# Shaping a minibinder interface against an Spx/MgsR regulator

The target, an Spx/MgsR family transcriptional regulator from Sphingomonadales: MLTLHGIPNCDTVKKARTWLAAAGIEARFHDFRKDGVPEALDDWVTALGWEVLLNRAGTSFRALPEAERTGLDAGRALALMRTAPAMIKRPVLCGTSGGGRPVLQVSFKPENWAAALAD

The starting minibinder, 92 residues long: GREGESAAERNRRLARILDLIIQSDSPEEIERIIKGNGLYDIFELAIVFDDVADQSKEKAKEMLEVLKELFKNEPDNPAAQKLIRLAEEEVQ

Predicted complex (target, then binder):
Amino acid sequence: MLTLHGIPNCDTVKKARTWLAAAGIEARFHDFRKDGVPEALDDWVTALGWEVLLNRAGTSFRALPEAERTGLDAGRALALMRTAPAMIKRPVLCGTSGGGRPVLQVSFKPENWAAALAD
Amino acid sequence: GREGESAAERNRRLARILDLIIQSDSPEEIERIIKGNGLYDIFELAIVFDDVADQSKEKAKEMLEVLKELFKNEPDNPAAQKLIRLAEEEVQ
């Protein structure tokens, strides 16, 4: 089973949901705010690195004091993302493909998702 | 954050406020939503602003005007002024 994680109605999440539906791929949806930040975030950071997952471009991150924006490591980045899900890049597609392959994709990139989900 | 409120509870509260702002019809309504929900924490405002901007640039511009009004009498509040400056950059 695949799960698409994100914030509902943001542009990239909507594009990903449309793409999955057009491809006939079923996925559950996990809302980072309503459903909570999943425990799996720790595993995603271990697998991909915190730099792949932490959104540093938005107002919420950039408004932090300089001491909190510099010298980051996995532990500090995890704490930021658990405190403010706005700082988690989205969407995240995670789970098992129809062919039984493990899937972990961050940000919607149709070519990468097509390759990861190819059975 | 609020005393005794978990991060999960705060994020659900902010999500409800976000939904209200997105559904609003005017900057005046956004101002009433922010004041009525006691949303004055700079970090919480920044979180909600990011989520508004992800959904609607036009709503983000309206919220930005409300932020300027909310803090108009606080020119010496560096966190508020930084928030406003960064929000201006994001909606450009």
């Amino acid at each position: 089973m695949l799960t698409l994680h994100g914030i509902p109605n943001c542009d990239t999440v909507k594009k990903a949901r449309t793409w999955l539906a057009a491809a006939g791929i079923e996925a559950r949806f996990h809302d980072f705010r309503k459903d909570g930040v999943p425990e799996a975030l720790d595993d995603w950071v271990t697998a991909l690195g915190w730099e792949v997952l932490l959104n540093r471009a938005g107002t919420s991150f950039r408004a932090l004091p300089e001491a909190e924006r510099t010298g980051l490591d996995a532990g500090r980045a995890l704490a930021l993302m658990r405190t403010a899900p706005a700082m988690i890049k989205r969407p995240v597609l995670c789970g098992t493909s129809g062919g039984g392959r493990p899937v972990l994709q961050v940000s919607f990139k149709p070519e990468n998702w097509a390759a990861a989900l190819a059975d | 954050g609020r005393e005794g409120e978990s991060a999960a509870e705060r994020n659900r509260r902010l999500a409800r406020i976000l939904d209200l702002i997105i559904q609003s019809d005017s900057p005046e309504e956004i101002e009433r939503i922010i004041k009525g929900n006691g949303l004055y924490d700079i970090f919480e405002l920044a979180i909600v602003f990011d989520d508004v901007a992800d959904q609607s640039k036009e709503k983000a511009k309206e919220m930005l005007e409300v932020l300027k009004e909310l803090f108009k009498n606080e020119p010496d509040n560096p966190a508020a002024q930084k928030l406003i400056r960064l929000a201006e950059e994001e909606v450009q």

Binder helix 3 crosses target G58–S60 and A84 and reaches target R33, R90 and N9. Helix 1 lies against target R33, T83 and P85, and helix 5 against target R62 and A63. Below, target residues are always labelled as such, and all others are the binder's.

Nothing here is measured: the structures and all effects on binding are model predictions. Each candidate is compared with the template, the best design so far.

## Helices 1 and 3 across the site

Candidate 1 combines A15E and A46L, at alanines resting on target R33 and on target T59 and S60, respectively. It comes out far behind in the prediction. No reliable pose emerges, so crowding by leucine is only a guess.

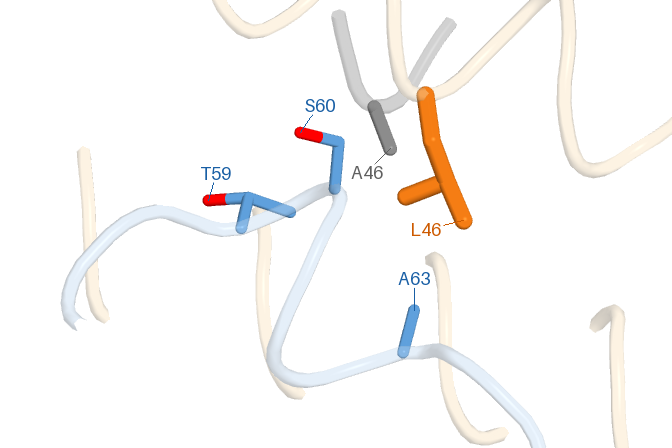
A46L beside target T59, S60 and A63, with the old side chain gray, the new one orange and target residues blue. Dashes in these pictures mark polar contacts in a single prediction; only those that persist from model to model count as bonds in the text.

Candidate 2 pairs L18Y, at a leucine grazing target R33, with A46V, over target T59 and S60. The calculation disfavors it. Y18 packs against target R33 and V46 adds target A63, but F43 loses target L64 and M87, and D51 its salt bridge to target R90. The added bulk may displace helix 3.

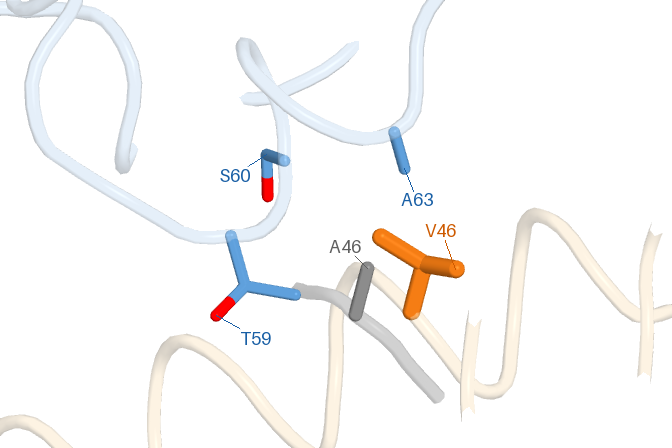
A46V with target T59, S60 and A63.

Candidate 3 makes N11S and A15R, where the old residues touch target P85 and R33, respectively. The result is a predicted loss. S11 hydrogen-bonds to the backbone of target R82, while R10 loses its bond to target T83 and D51 its bridge to target R90. R15 lies against target R33, so repulsion may contribute.

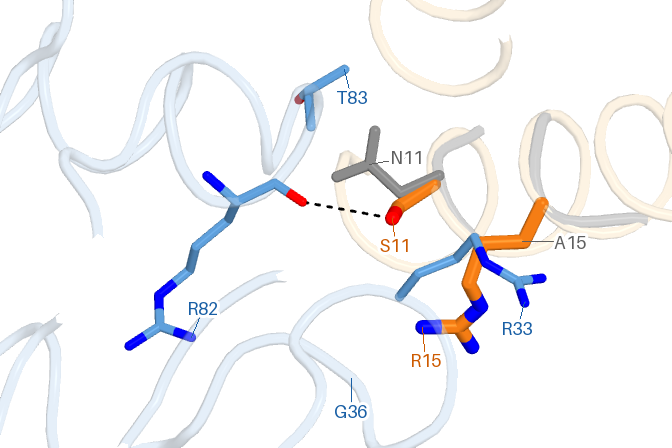
N11S and A15R near target R33, G36, R82 and T83, with the old binder laid onto the new pose.

Candidate 4 carries D54A and Q55M. D54 forms a salt bridge with target R90, and Q55 touches target N9. The pair comes out ahead in the prediction and becomes the template. A54 makes a backbone-to-backbone hydrogen bond with target D11, M55 reaches target I7 as well as N9, and D19 gains a bridge to target K34. A small residue beside a flexible hydrophobic one may fit this loop more closely.

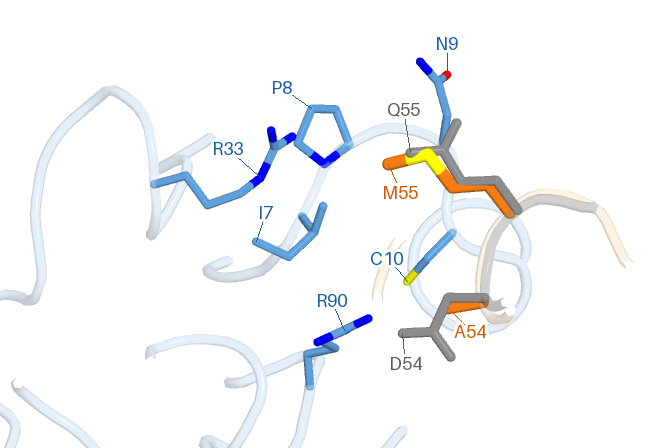
D54A and Q55M among target I7, P8, N9, C10, R33 and R90.

Candidate 5 tries R10Y and D51T, replacing a hydrogen bond to the backbone of target T83 and a bridge to target R90. This is predicted to be harmless but no better, so the template stays. Y10 rests on target T83 and T51 on target I7, perhaps offsetting the lost polar contacts.

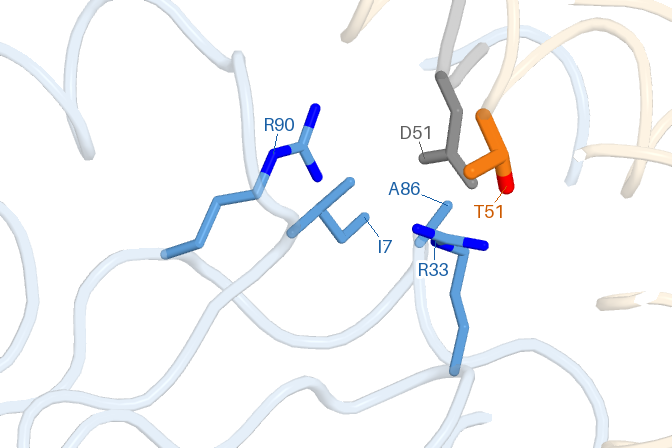
D51T with target I7, R33, A86 and R90.

## Helix 3 and its flanking helices

In candidate 6, F49H alters a ring lying on target T59, and E90T a side chain skimming target A57 and T59. The predicted loss is large, and the binder cannot be placed reliably. Histidine may cover the threonine less well, but there are no contacts to confirm that.

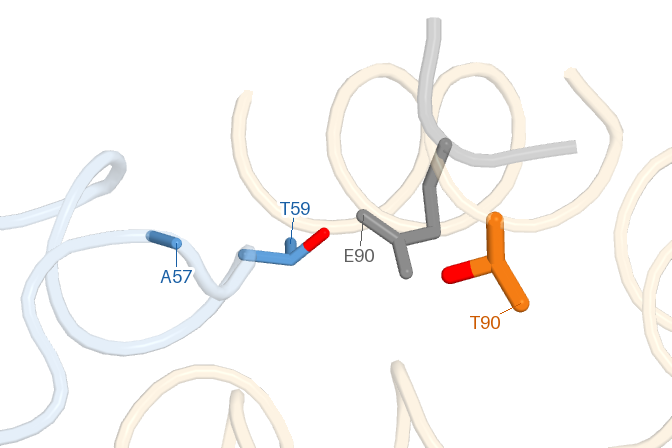
E90T near target A57 and T59, with the variant laid onto the earlier design's pose.

Candidate 7 brings N11Q, next to target P85, and M55R, at the methionine against target I7 and N9. It is strongly disfavored by the calculation. Q11 adds hydrogen bonds and R55 bridges to target D31, yet the links from R10, D51 and A54 to target T83, R90 and D11 disappear. The new polar contacts seem to cost better ones.

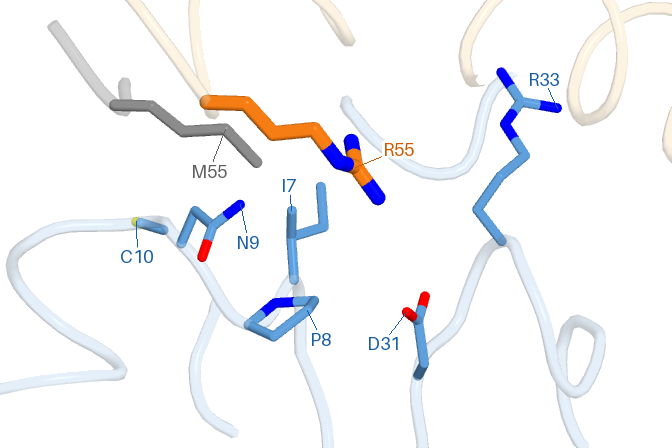
M55R among target I7, P8, N9, C10, D31 and R33.

Candidate 8 joins D51V, at the bridge to target R90, with A87R, at a marginal contact with target T59. It falls far behind in the prediction, without a dependable pose. Since threonine is tolerated at 51 in candidate 5, lost charge alone is an unlikely explanation; lost polarity or the bulky arginine could be responsible.

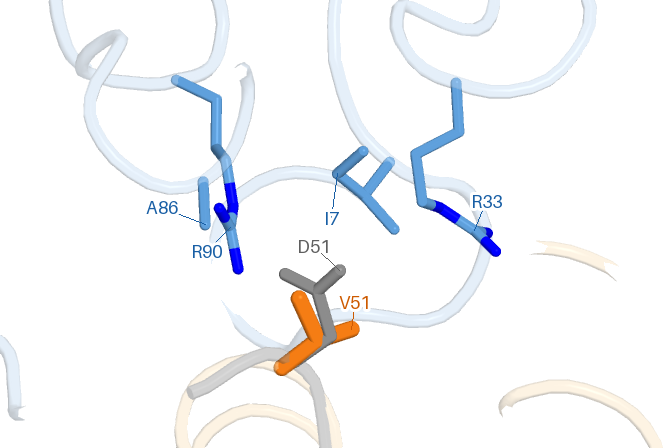
D51V near target I7, R33, A86 and R90, with the variant laid onto the earlier design's pose.

Candidate 9 makes F43L and I47M. F43 sits against target L64, T83 and M87, and I47 against target A84. The calculation favors the pair, and both enter the template. L43 makes only light contact, while M47 keeps target A84. The contacts do not explain the gain, though smaller or more flexible side chains may let the helix settle.

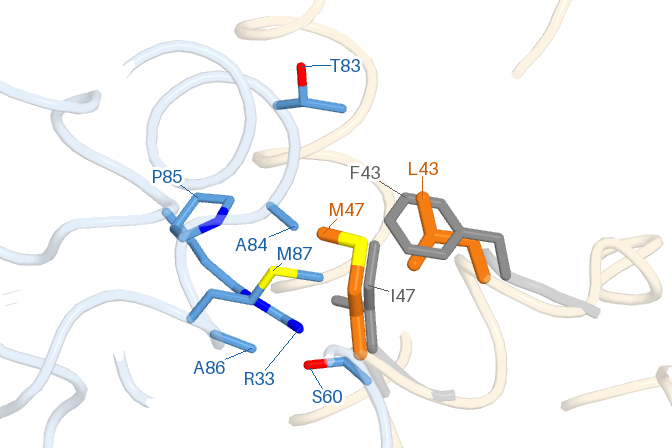
F43L and I47M with target R33, S60 and T83 through M87.

Candidate 10 has D19N, at the salt bridge to target K34, and A54H, at the backbone bond to target D11. A large predicted loss follows. H54 keeps that bond and reaches target C10 and R90, but M55 loses target C10 and N19 has no stable partner. Either crowding at the loop or the missing bridge could account for it.

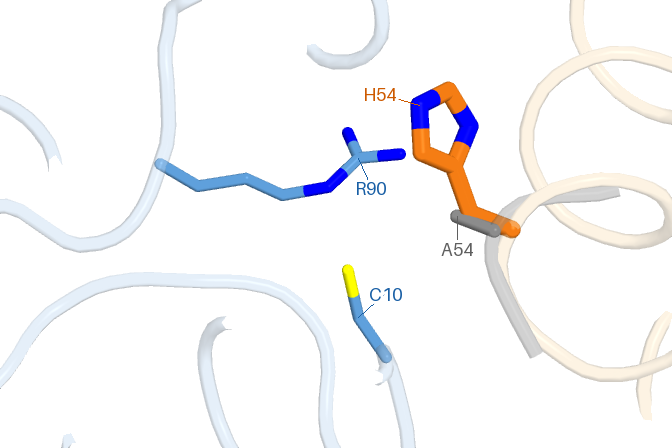
A54H with target C10 and R90.

Candidate 11 combines L43M, at a light contact with target S60, L64 and M87, and A46F, over target T59 and S60. It is predicted to be very harmful. M43 stays loosely engaged, while F46 adds target A63 and a backbone hydrogen bond to target T59. Despite those additions, the ring probably takes too much room.

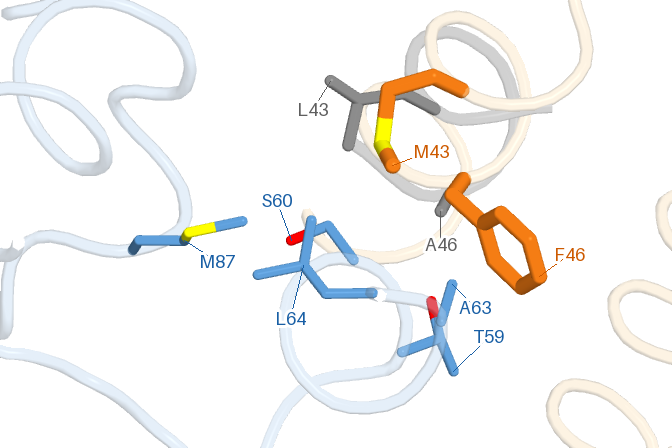
A46F and L43M with target T59, S60, A63, L64 and M87.

Candidate 12 introduces N11H, against target R33 and P85, and L86R, against target R62 and A63. It comes out behind in the prediction. Both new residues add hydrogen bonds, but K82 loses its bond to the backbone of target R62. R86 also puts positive charge near that arginine, a plausible penalty.

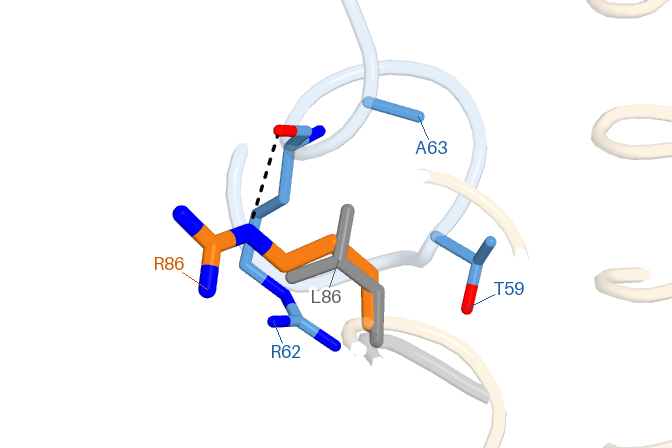
L86R beside target T59, R62 and A63.

Candidate 13 makes L43Q and M47R, where leucine brushes target S60, L64 and M87 and methionine covers target A84. The calculation disfavors it. Q43 makes little contact, and R47 bonds to the backbone of target T83 as R10 lets go of it. The arginines may compete, and this largely nonpolar patch may suit polar groups poorly.

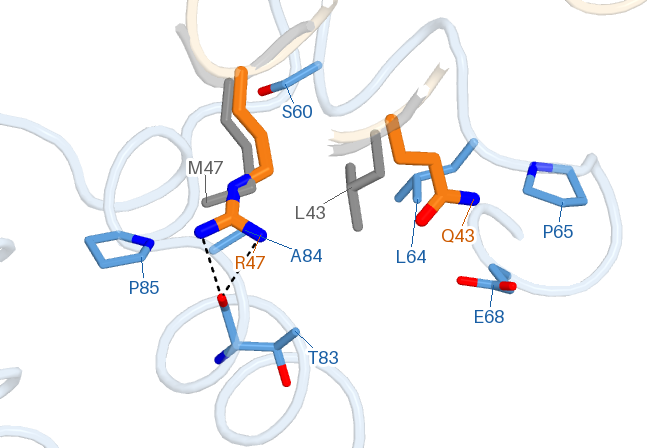
L43Q and M47R with target S60, L64, P65, E68, T83, A84 and P85.

## Helix 1 and the patch around target S60

Candidate 14 pairs R10E, at the bond to target T83, with A46K, facing target T59 and S60. The predicted loss is large, with no trustworthy pose. Glutamate cannot donate arginine's hydrogen bond and lysine is much longer than alanine, so either could be at fault.

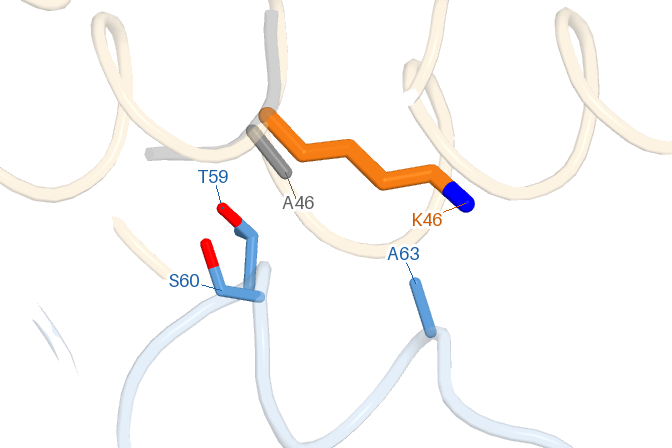
A46K with target T59, S60 and A63.

Candidate 15 carries L14A and D50S. L14 only grazes target R33, whereas D50 nestles against target G58–S60, hydrogen-bonding to the backbone there and to the serine hydroxyl. The calculation strongly disfavors the pair. A14 remains peripheral, and S50 retains only a bond to the backbone of target S60. Serine is probably too short to maintain the network.

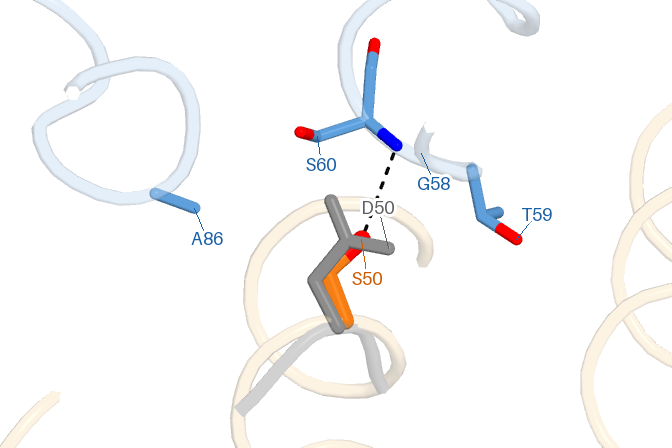
D50S with target G58, T59, S60 and A86.

Candidate 16 tries L14P, on the fringe of target R33, and M47V, on target A84. It lands far behind in the prediction. V47 touches target S60 instead, and R10 loses its bond to target T83. Proline may distort helix 1, and valine may lack the reach for target A84.

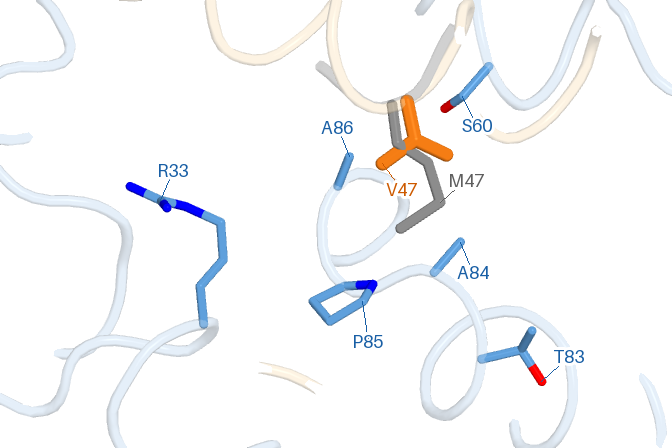
M47V among target R33, S60 and T83 through A86.

Candidate 17 makes A7V and L14D, at residues just grazing target R82 and R33, respectively. It gives a predicted gain and becomes the template. V7 rests on target T83, and L43 now packs against target S60 and L64. D14 still hardly contacts target R33, though longer-range charge attraction could help alongside the added packing.

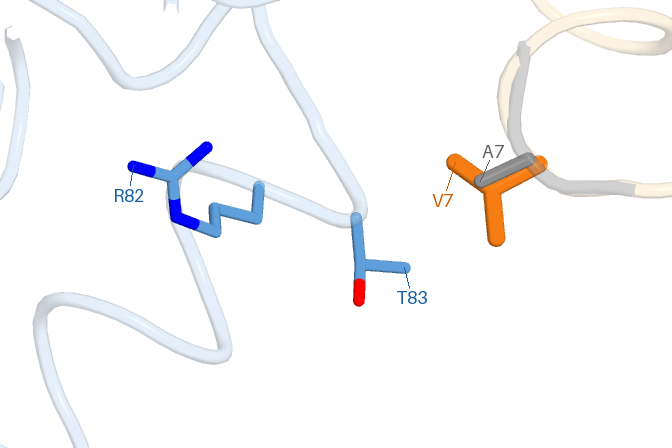
A7V beside target R82 and T83.

Candidate 18 combines L18Q, against target R33, with D50Q, in the network at target G58–S60. It comes out level in the prediction and is not kept. Q18 hydrogen-bonds to target R33, and Q50 preserves the hydrogen bonds while adding the backbone of target A86, although L43 loses its packing. Hydrogen bonding may matter more than charge at 50.

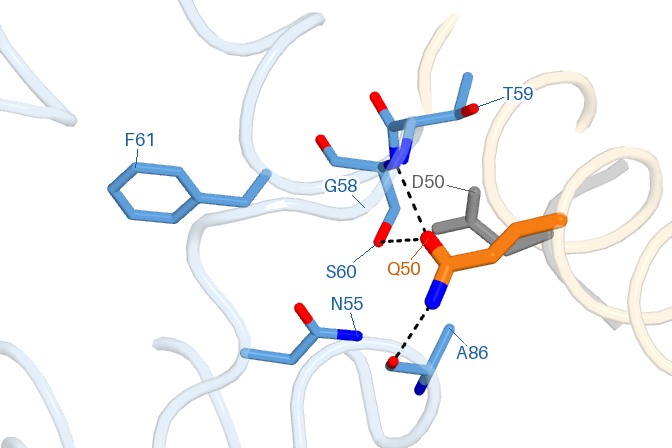
D50Q with target N55, G58 through F61, and A86.

Candidate 19 pairs D50H, in that same network, with E89Q, at a salt bridge to target R62. The calculation finds little difference, and the template stays. H50 bonds to target S60 and A86, possibly compensating as Q89 gives up the bridge and A46 loses its packing.

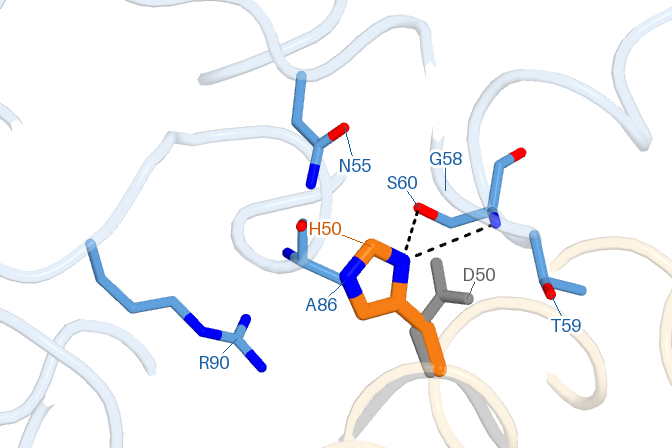
D50H with target N55, G58, T59, S60, A86 and R90.

## The whole interface

The best design is candidate 17, far ahead of the start in the prediction and with a confidently modelled interface. It carries A7V, L14D, F43L, I47M, D54A and Q55M.

Its sequence: GREGESVAERNRRDARILDLIIQSDSPEEIERIIKGNGLYDILELAMVFDDVAAMSKEKAKEMLEVLKELFKNEPDNPAAQKLIRLAEEEVQ

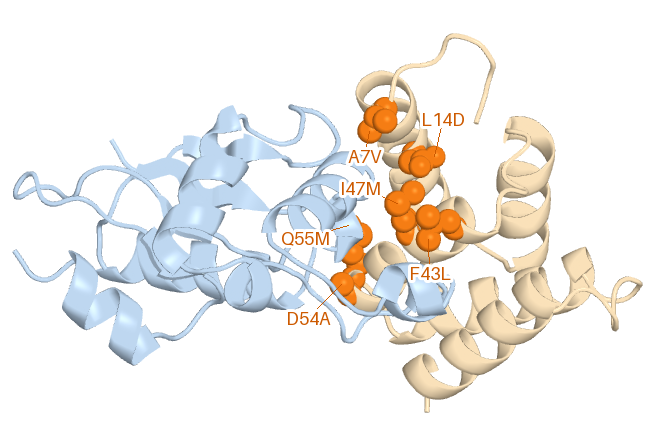
The final complex, with the target pale blue, the binder pale orange and side chains that differ from the start as orange spheres.

Because the mutations come in pairs, preferences at single positions are inferences. On helix 3, which carries the interface, the predictions favor a small A46 and a residue at 50 long enough to hydrogen-bond around target S60: aspartate, with glutamine or histidine tolerated. They favor flexible hydrophobic residues at 43 and 47, and alanine at 54 with methionine at 55 along target N9–D11. The best design also keeps F49 on target T59 and a polar D51 by target R33 and R90.

On the flanks, the favored arrangement has V7 and R10 at target T83, N11 at target P85, D14 and D19 near target R33 and K34, and L86 on target R62 and A63. The predictions argue against bulk at 46, serine at 50, proline within helix 1, and arginine at 15, 47, 55 or 86, even where the mutation adds contacts of its own.